A minibinder against a Cuscuta Copia-like domain protein

The target was a retrotransposon Copia-like N-terminal domain-containing protein from Cuscuta subgenus Cuscuta. Its site spanned helices and loops, mixing aromatic and aliphatic side chains with charged ones.

Target sequence: MSNSQSSNVPKNERRKVNDPGSPYFLHSFDIPGLNICGITLRGKENYREWSIVMRNAFRAKWKLGFLDGSITISEDKSGIEDWYTVNSMAVGWLMTSIEPTLRHTIAYMDSVHELWKEKICT

Starting binder, 78 residues: SDDDEAGDGSPESLRIILAAHRSLQRMYRSIARSPDPEAAVRAHRDEIDELRRTLRRNRVRLPAAMRRRLDRLARAAQ

Predicted complex (target, then binder):
């Protein structure tokens, strides 16, 4: 009778966002409005410090691969959704740490990797 | 009836979703690199419209975040 308690998850229905050992895993306290590094980017004068602390914050959340681009979009439907879920959360984390008056210069960036790579403070 | 499930998981739908992702990524990158992002958005208007028509014609539902990205571009291109 208690076999219904088993954690048999069909392989094709297993969501990476639900696997604690996965870089896709999101804790209940991971919200998009959170400033995960505690520093607000104000411009070029504090960019280096902000970038170092932000990279370490992503590492601590096991999300560095989204930031540096080593985790790319999946080629199956559930994986595409999982990737967009985490990428959107990560964009929210970066945007929340950026001074609002600077956000207009990055309004058209929708990938956390591209946001990180190309346009902040340039 | 498992084989009859029309769905977001079909090989055709998946190809269209991935193509849309590549198109969105390319357009957003092009706009972000432009010295005049507002003009660059408008320059993509036909591509945005064709992408939206393709999704409608094929009855493909994008992941919610991807759909928001496309809708944002479409509004900005008006």
């Amino acid at each position: 009778m208690s076999n219904s308690q088993s954690s048999n998850v069909p392989k094709n229905e297993r969501r990476k966002v639900n696997d604690p050992g996965s870089p896709y895993f999101l804790h209940s306290f991971d919200i998009p409005g959170l400033n995960i590094c505690g520093i607000t980017l104000r411009g070029k004068e504090n960019y280096r410090e902000w970038s170092i602390v932000m990279r370490n914050a992503f590492r601590a959340k096991w999300k560095l691969g989204f930031l540096d681009g080593s985790i790319t979009i999946s080629e199956d439907k559930s994986g595409i959704e999982d990737w967009y879920t985490v990428n959107s959360m990560a964009v929210g984390w970066l945007m929340t740490s950026i001074e609002p008056t600077l956000r207009h210069t990055i309004a058209y960036m929708d990938s956390v990797h591209e946001l990180w790579k190309e346009k902040i403070c340039t | 009836s498992d084989d009859d499930e029309a769905g977001d998981g079909s090989p055709e739908s998946l190809r269209i979703i991935l193509a849309a992702h590549r198109s969105l990524q390319r357009m957003y990158r092009s706009i972000a690199r432009s010295p005049d992002p507002e003009a660059a958005v408008r320059a993509h208007r036909d591509e945005i419209d064709e992408l939206r028509r393709t999704l409608r014609r094929n009855r493909v539902r994008l992941p919610a975040a991807m759909r928001r990205r496309l809708d944002r571009l479409a509004r900005a291109a008006q």

The binder's first and third helices made most of the contacts. All structures and binding changes were computed, not measured in the laboratory. Each trial mutated the working design, the best so far, and only improvements were carried forward.

Trial 1 made R69I and A76V in the third helix, where R69 formed a salt bridge with target D110 and A76 touched target Y108. In predicted binding, the variant held a large advantage and became the working design. I69 lay against target Y84 and D110, while V76 stayed on target Y108. Added nonpolar packing probably helped, although neither mutation was tested alone.

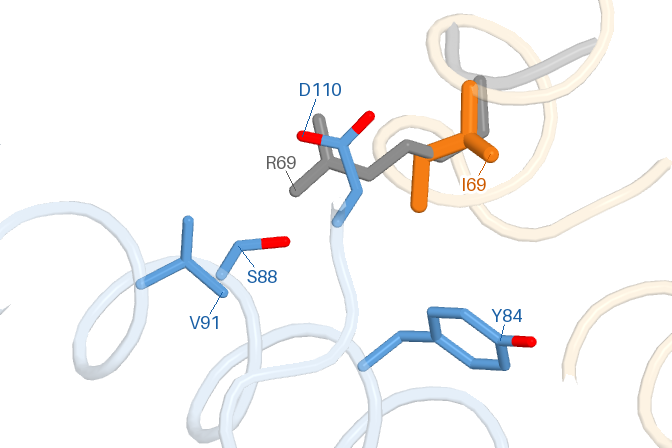
R69I near target Y84 and D110, with the old side chain gray, the new one orange and target residues blue. Each close-up shows one of several predicted models, with close polar atoms joined by dashes; the text counts only contacts that most of the models share.

Trial 2 combined Y28K, at a first-helix ring touching target M109, D110, S111 and E114, with S34W, at a loop residue grazing target K119. The pair appeared to impair predicted binding severely. No reliable complex emerged, so lost ring packing and added loop bulk both remained possible causes.

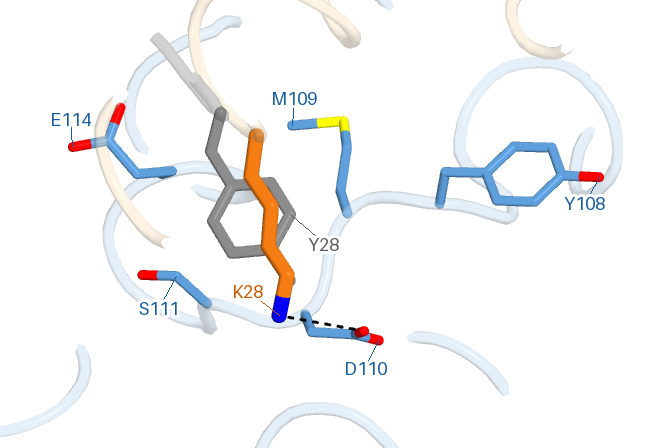
Y28K near target M109, D110, S111 and E114.

Trial 3 made L18V, shortening a first-helix residue that touched target I73, E75 and I80. This was predicted to render the binder far less potent. Its placement became uncertain, leaving no contacts to explain the loss.

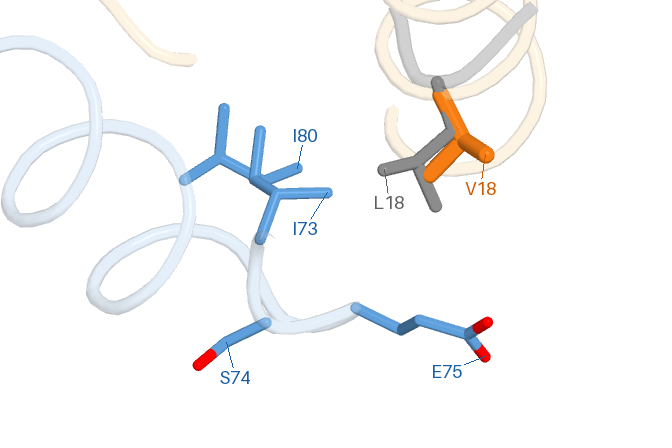
L18V, overlaid on the earlier pose, near target I73, E75 and I80.

Trial 4 paired L14E, on the first helix against target D76 and K77, with Y28F, at the ring beside target D110. The predicted affinity exceeded that of the working design, and both mutations were kept. E14 touched target K77, a plausible charge match, while F28 met target Y84, D110 and S111. The tyrosine hydroxyl seemed dispensable, but either change could have supplied the gain.

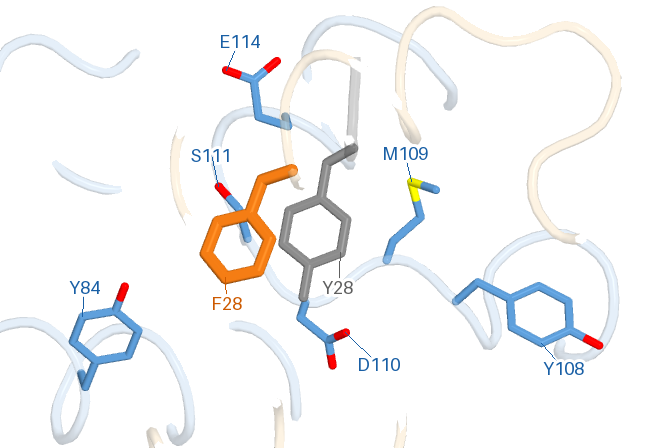
Y28F near target Y84, D110 and S111.

Trial 5 introduced A65I and I69L at two third-helix residues resting on target Y84. Modelled engagement faded sharply, and the binder could not be placed reliably. Extra bulk or altered branching may have spoiled the fit around that ring.

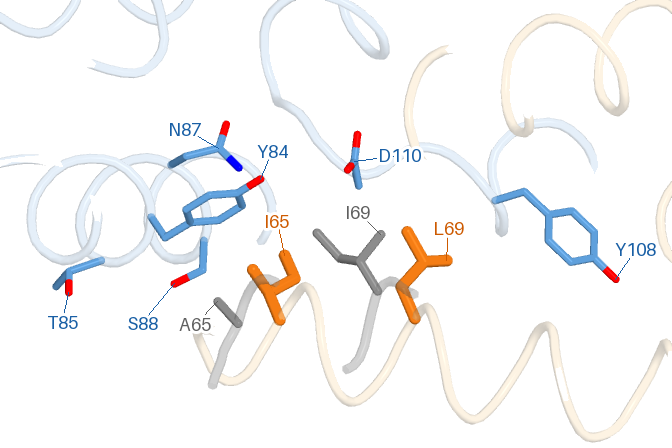
A65I and I69L near target Y84, S88 and D110.

Trial 6 made I31L, in the first helix against target M109, and A65D, against target Y84. The predicted advantage lay heavily with the working design. The variant had no dependable pose, though placing a carboxylate against an aromatic ring was a plausible cost.

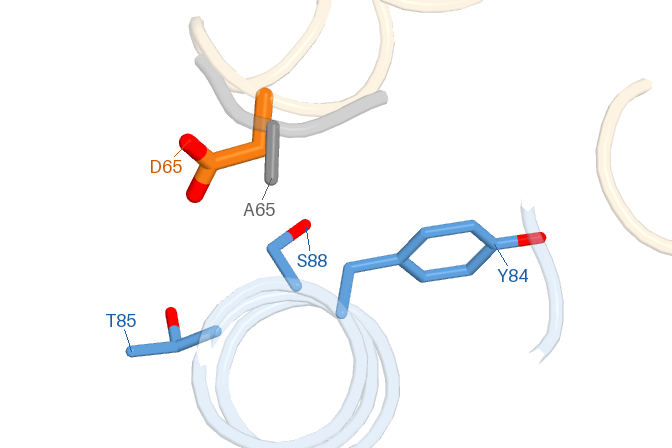
A65D, overlaid on the earlier pose, near target Y84, T85 and S88.

Trial 7 combined F28M and R33Q. F28 touched target Y84, D110 and S111, while R33, late in the first helix, touched target E118 near the like-charged target K117. The mutations appeared to weaken computed binding greatly. The complex was poorly defined, but any relief of repulsion seemed to be outweighed.

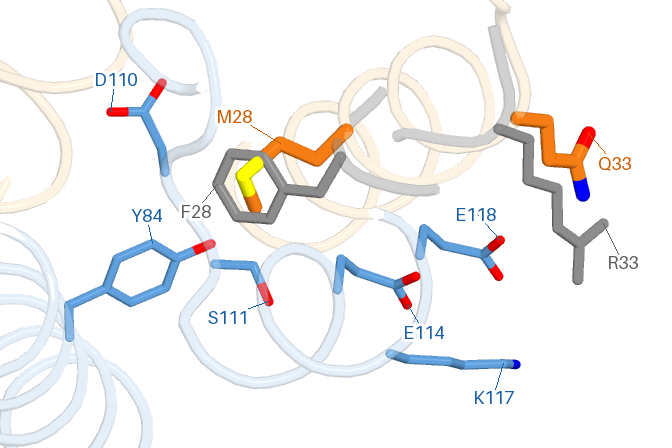
F28M and R33Q, overlaid on the earlier pose, near target Y84, D110 and E118.

Trial 8 made I31A and S34L, where I31 touched target M109 and the S34 backbone hydrogen-bonded to target K119. The pair was predicted to make the binder less potent. L34 kept the backbone bond, but A31 only brushed the target, and binder A32 lost its own bond to target K119. This end of the helix may have sat more loosely.

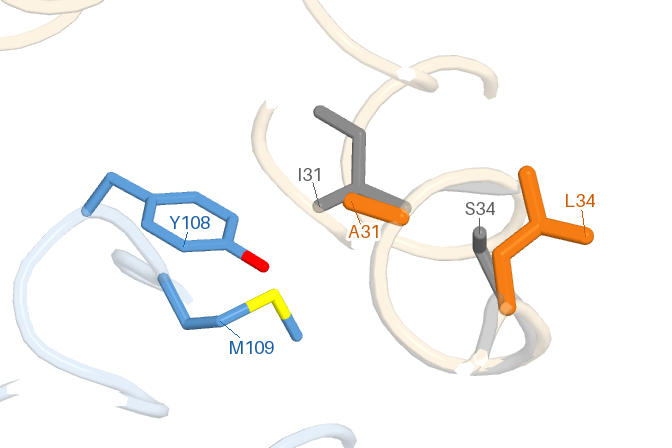
I31A and S34L near target Y108 and M109.

Trial 9 tested P63M in the loop before the third helix, where proline touched target E81. Predicted affinity fell far behind that of the working design, with no trustworthy pose. Proline restricts the backbone and may have helped position the following helix.

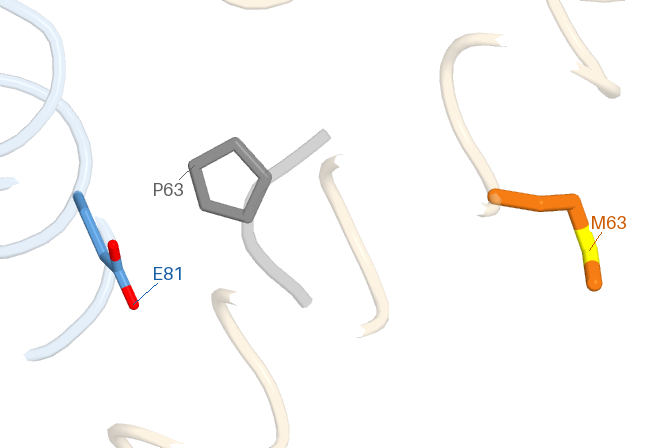
P63M, overlaid on the earlier pose, near target E81.

Trial 10 made L73K at a third-helix residue that scarcely reached target D110. Modelled engagement intensified, and the mutation joined the working design. K73 formed a salt bridge with target D110. This pairing probably explained the gain, since leucine had offered the carboxylate no polar partner.

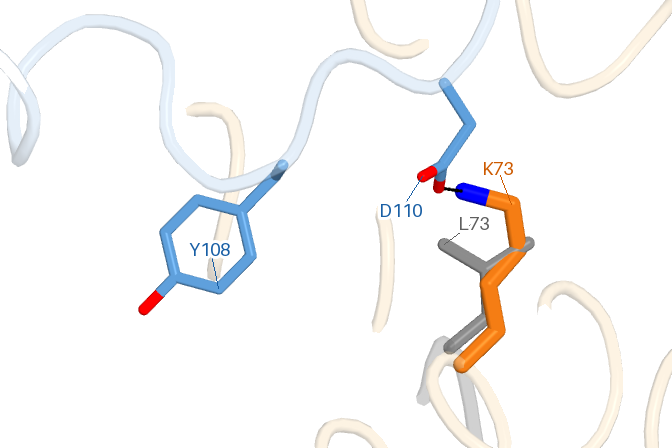
L73K near target Y108 and D110.

Trial 11 combined R33L and K73R, at residues forming salt bridges with target E118 and D110, respectively. Predicted binding strongly favored the working design. R73 kept its bridge, whereas L33 merely touched target E118, and binder E38 lost a hydrogen bond to target Y108. The missing charge at position 33 was a likely cause, though it was not isolated.

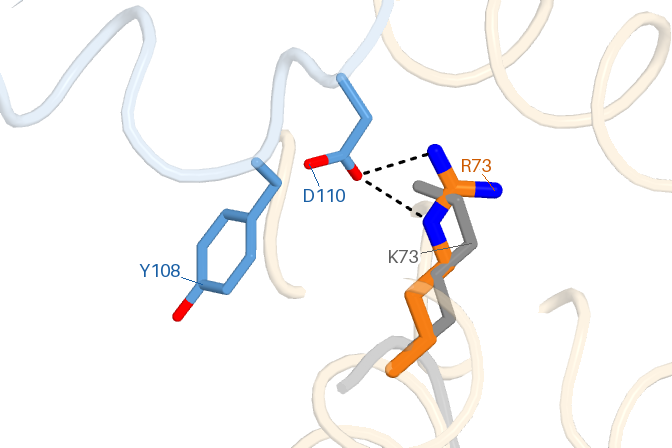
K73R near target Y108 and D110.

Trial 12 made A65V, enlarging the alanine on target Y84. It appeared to have little effect on predicted binding and was not kept. Valine touched the same ring, suggesting room for a modestly larger side chain but no reward for it.

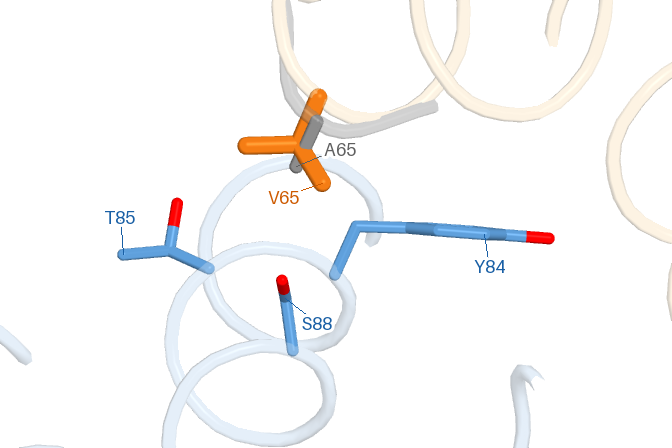
A65V near target Y84, T85 and S88.

Trial 13 paired I69L, against target Y84 and D110, with K73P, at the lysine bridging to target D110. The binder was predicted to become far less potent and had no reliable placement. Proline removed the charge and probably disturbed the helix, although leucine may also have contributed.

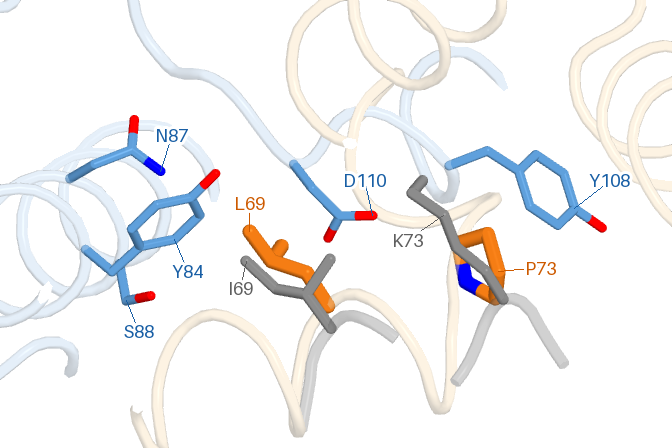
I69L and K73P, overlaid on the earlier pose, near target Y84 and D110.

Trial 14 combined L18V, against target E75 and I80, with E38V, at a second-helix residue hydrogen-bonded to target Y108. Predicted affinity roughly equalled that of the working design, which was retained. V18 still touched target I80, and V38 met target Y108 without the bond. The contacts did not explain why L18V was tolerated here but not in trial 3.

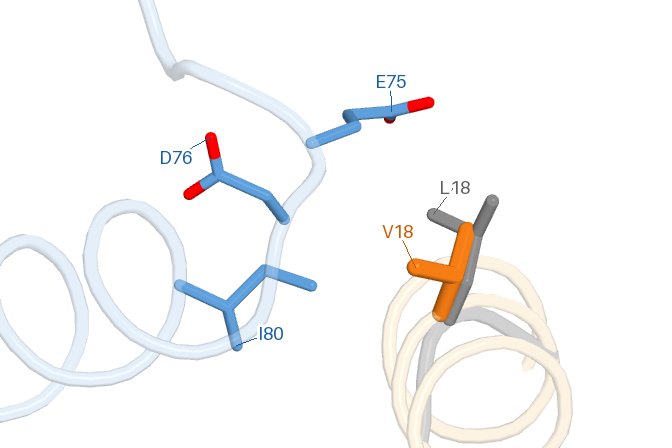
L18V near target E75, D76 and I80.

Trial 15 made L24M and I69H, at residues approaching target Y84 from the first and third helices. Modelled engagement faded. Both replacements still reached that ring, but binder I17 and M66 lost contact with target I80. The more polar histidine or more flexible methionine may have fitted less well.

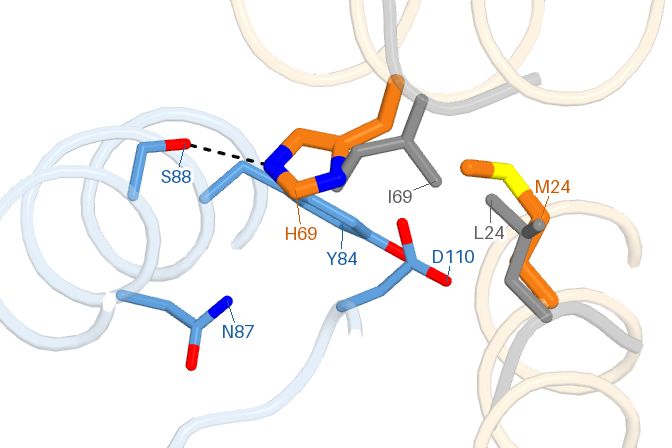
I69H and L24M near target Y84 and D110.

Trial 16 joined L18V, against target E75 and I80, to I69V, against target Y84 and D110. Predicted binding was about tied, so the working design stood. Both valines preserved those contacts, suggesting that a smaller branched side chain sufficed at position 69 and that the effect of L18V depended on the surrounding sequence.

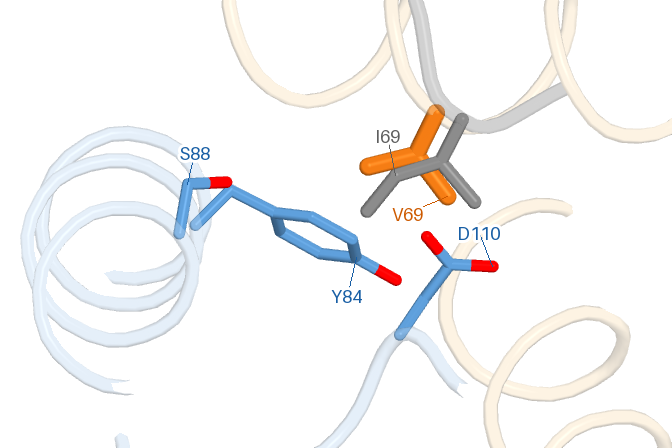
I69V near target Y84, S88 and D110.

Trial 17 made H21N and F28V in the first helix. H21 touched target I73 and I80 and hydrogen-bonded to target Y84, while F28 now touched target W83, Y84, D110 and S111. The pair appeared to impair predicted binding. N21 kept the hydrogen bond, but neither replacement packed against the target's aromatic rings, suggesting that the bond alone was insufficient.

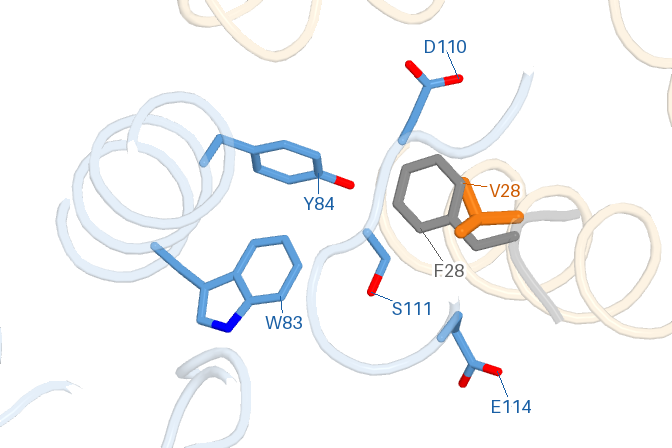
F28V near target W83, Y84, D110 and S111.

Trial 18 introduced Q25M and R29N in the first helix, where Q25 hydrogen-bonded to target Y84 and R29 touched target E114. The changes were predicted to lower potency. M25 met target W83 instead, and N29 hardly reached target E114. The new nonpolar contact apparently did not repay these losses.

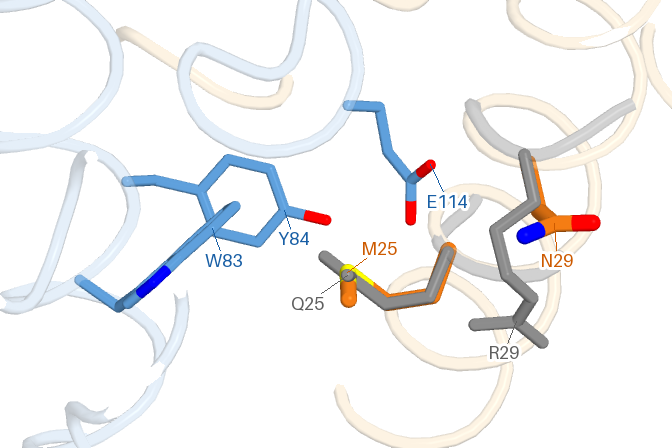
Q25M and R29N near target W83, Y84 and E114.

Trial 19 combined L18F, against target E75 and I80, with F28M, at the ring touching target W83 and Y84. Predicted affinity trailed that of the working design. F18 kept leucine's partners, but M28 lost both aromatic neighbors, making position 28 the likelier cause.

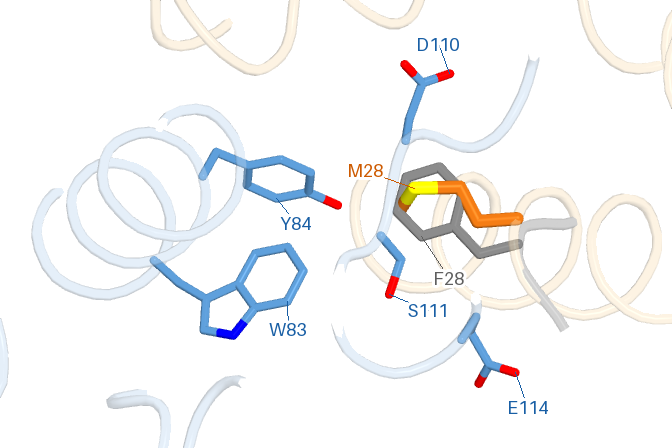
F28M near target W83, Y84, D110 and S111.

The best design was that of trial 10, carrying L14E, Y28F, R69I, L73K and A76V. It had a confidently modelled interface and was predicted to bind far better than the starting design.

Final sequence: SDDDEAGDGSPESERIILAAHRSLQRMFRSIARSPDPEAAVRAHRDEIDELRRTLRRNRVRLPAAMRRILDRKARVAQ

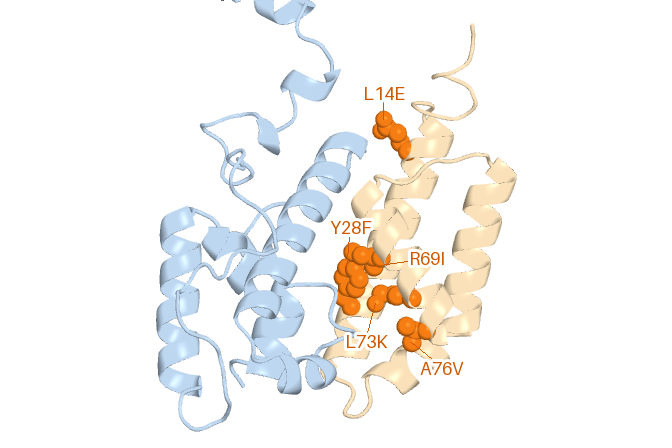
The final complex, with the target pale blue, the binder pale orange and the mutated side chains as orange spheres.

The predictions favored a binder that surrounded target Y84 with nonpolar side chains at positions 24, 28, 65, 66 and 69 and offered it hydrogen bonds from H21 and Q25. Phenylalanine suited position 28, alanine or valine position 65, and isoleucine or valine position 69. On the flanks, binder I17 and L18 covered target I80, while binder P37, E38, V41 and V76 met target Y108. Positive residues complemented the acids, with binder R72 and K73 at target D110 and binder R33 at target E118.

The predictions disfavored methionine in place of P63. On the less direct evidence of paired mutations, they also argued against losing the ring at binder position 28, neutralizing position 33, or placing isoleucine or aspartate at 65, leucine or histidine at 69, or proline at 73.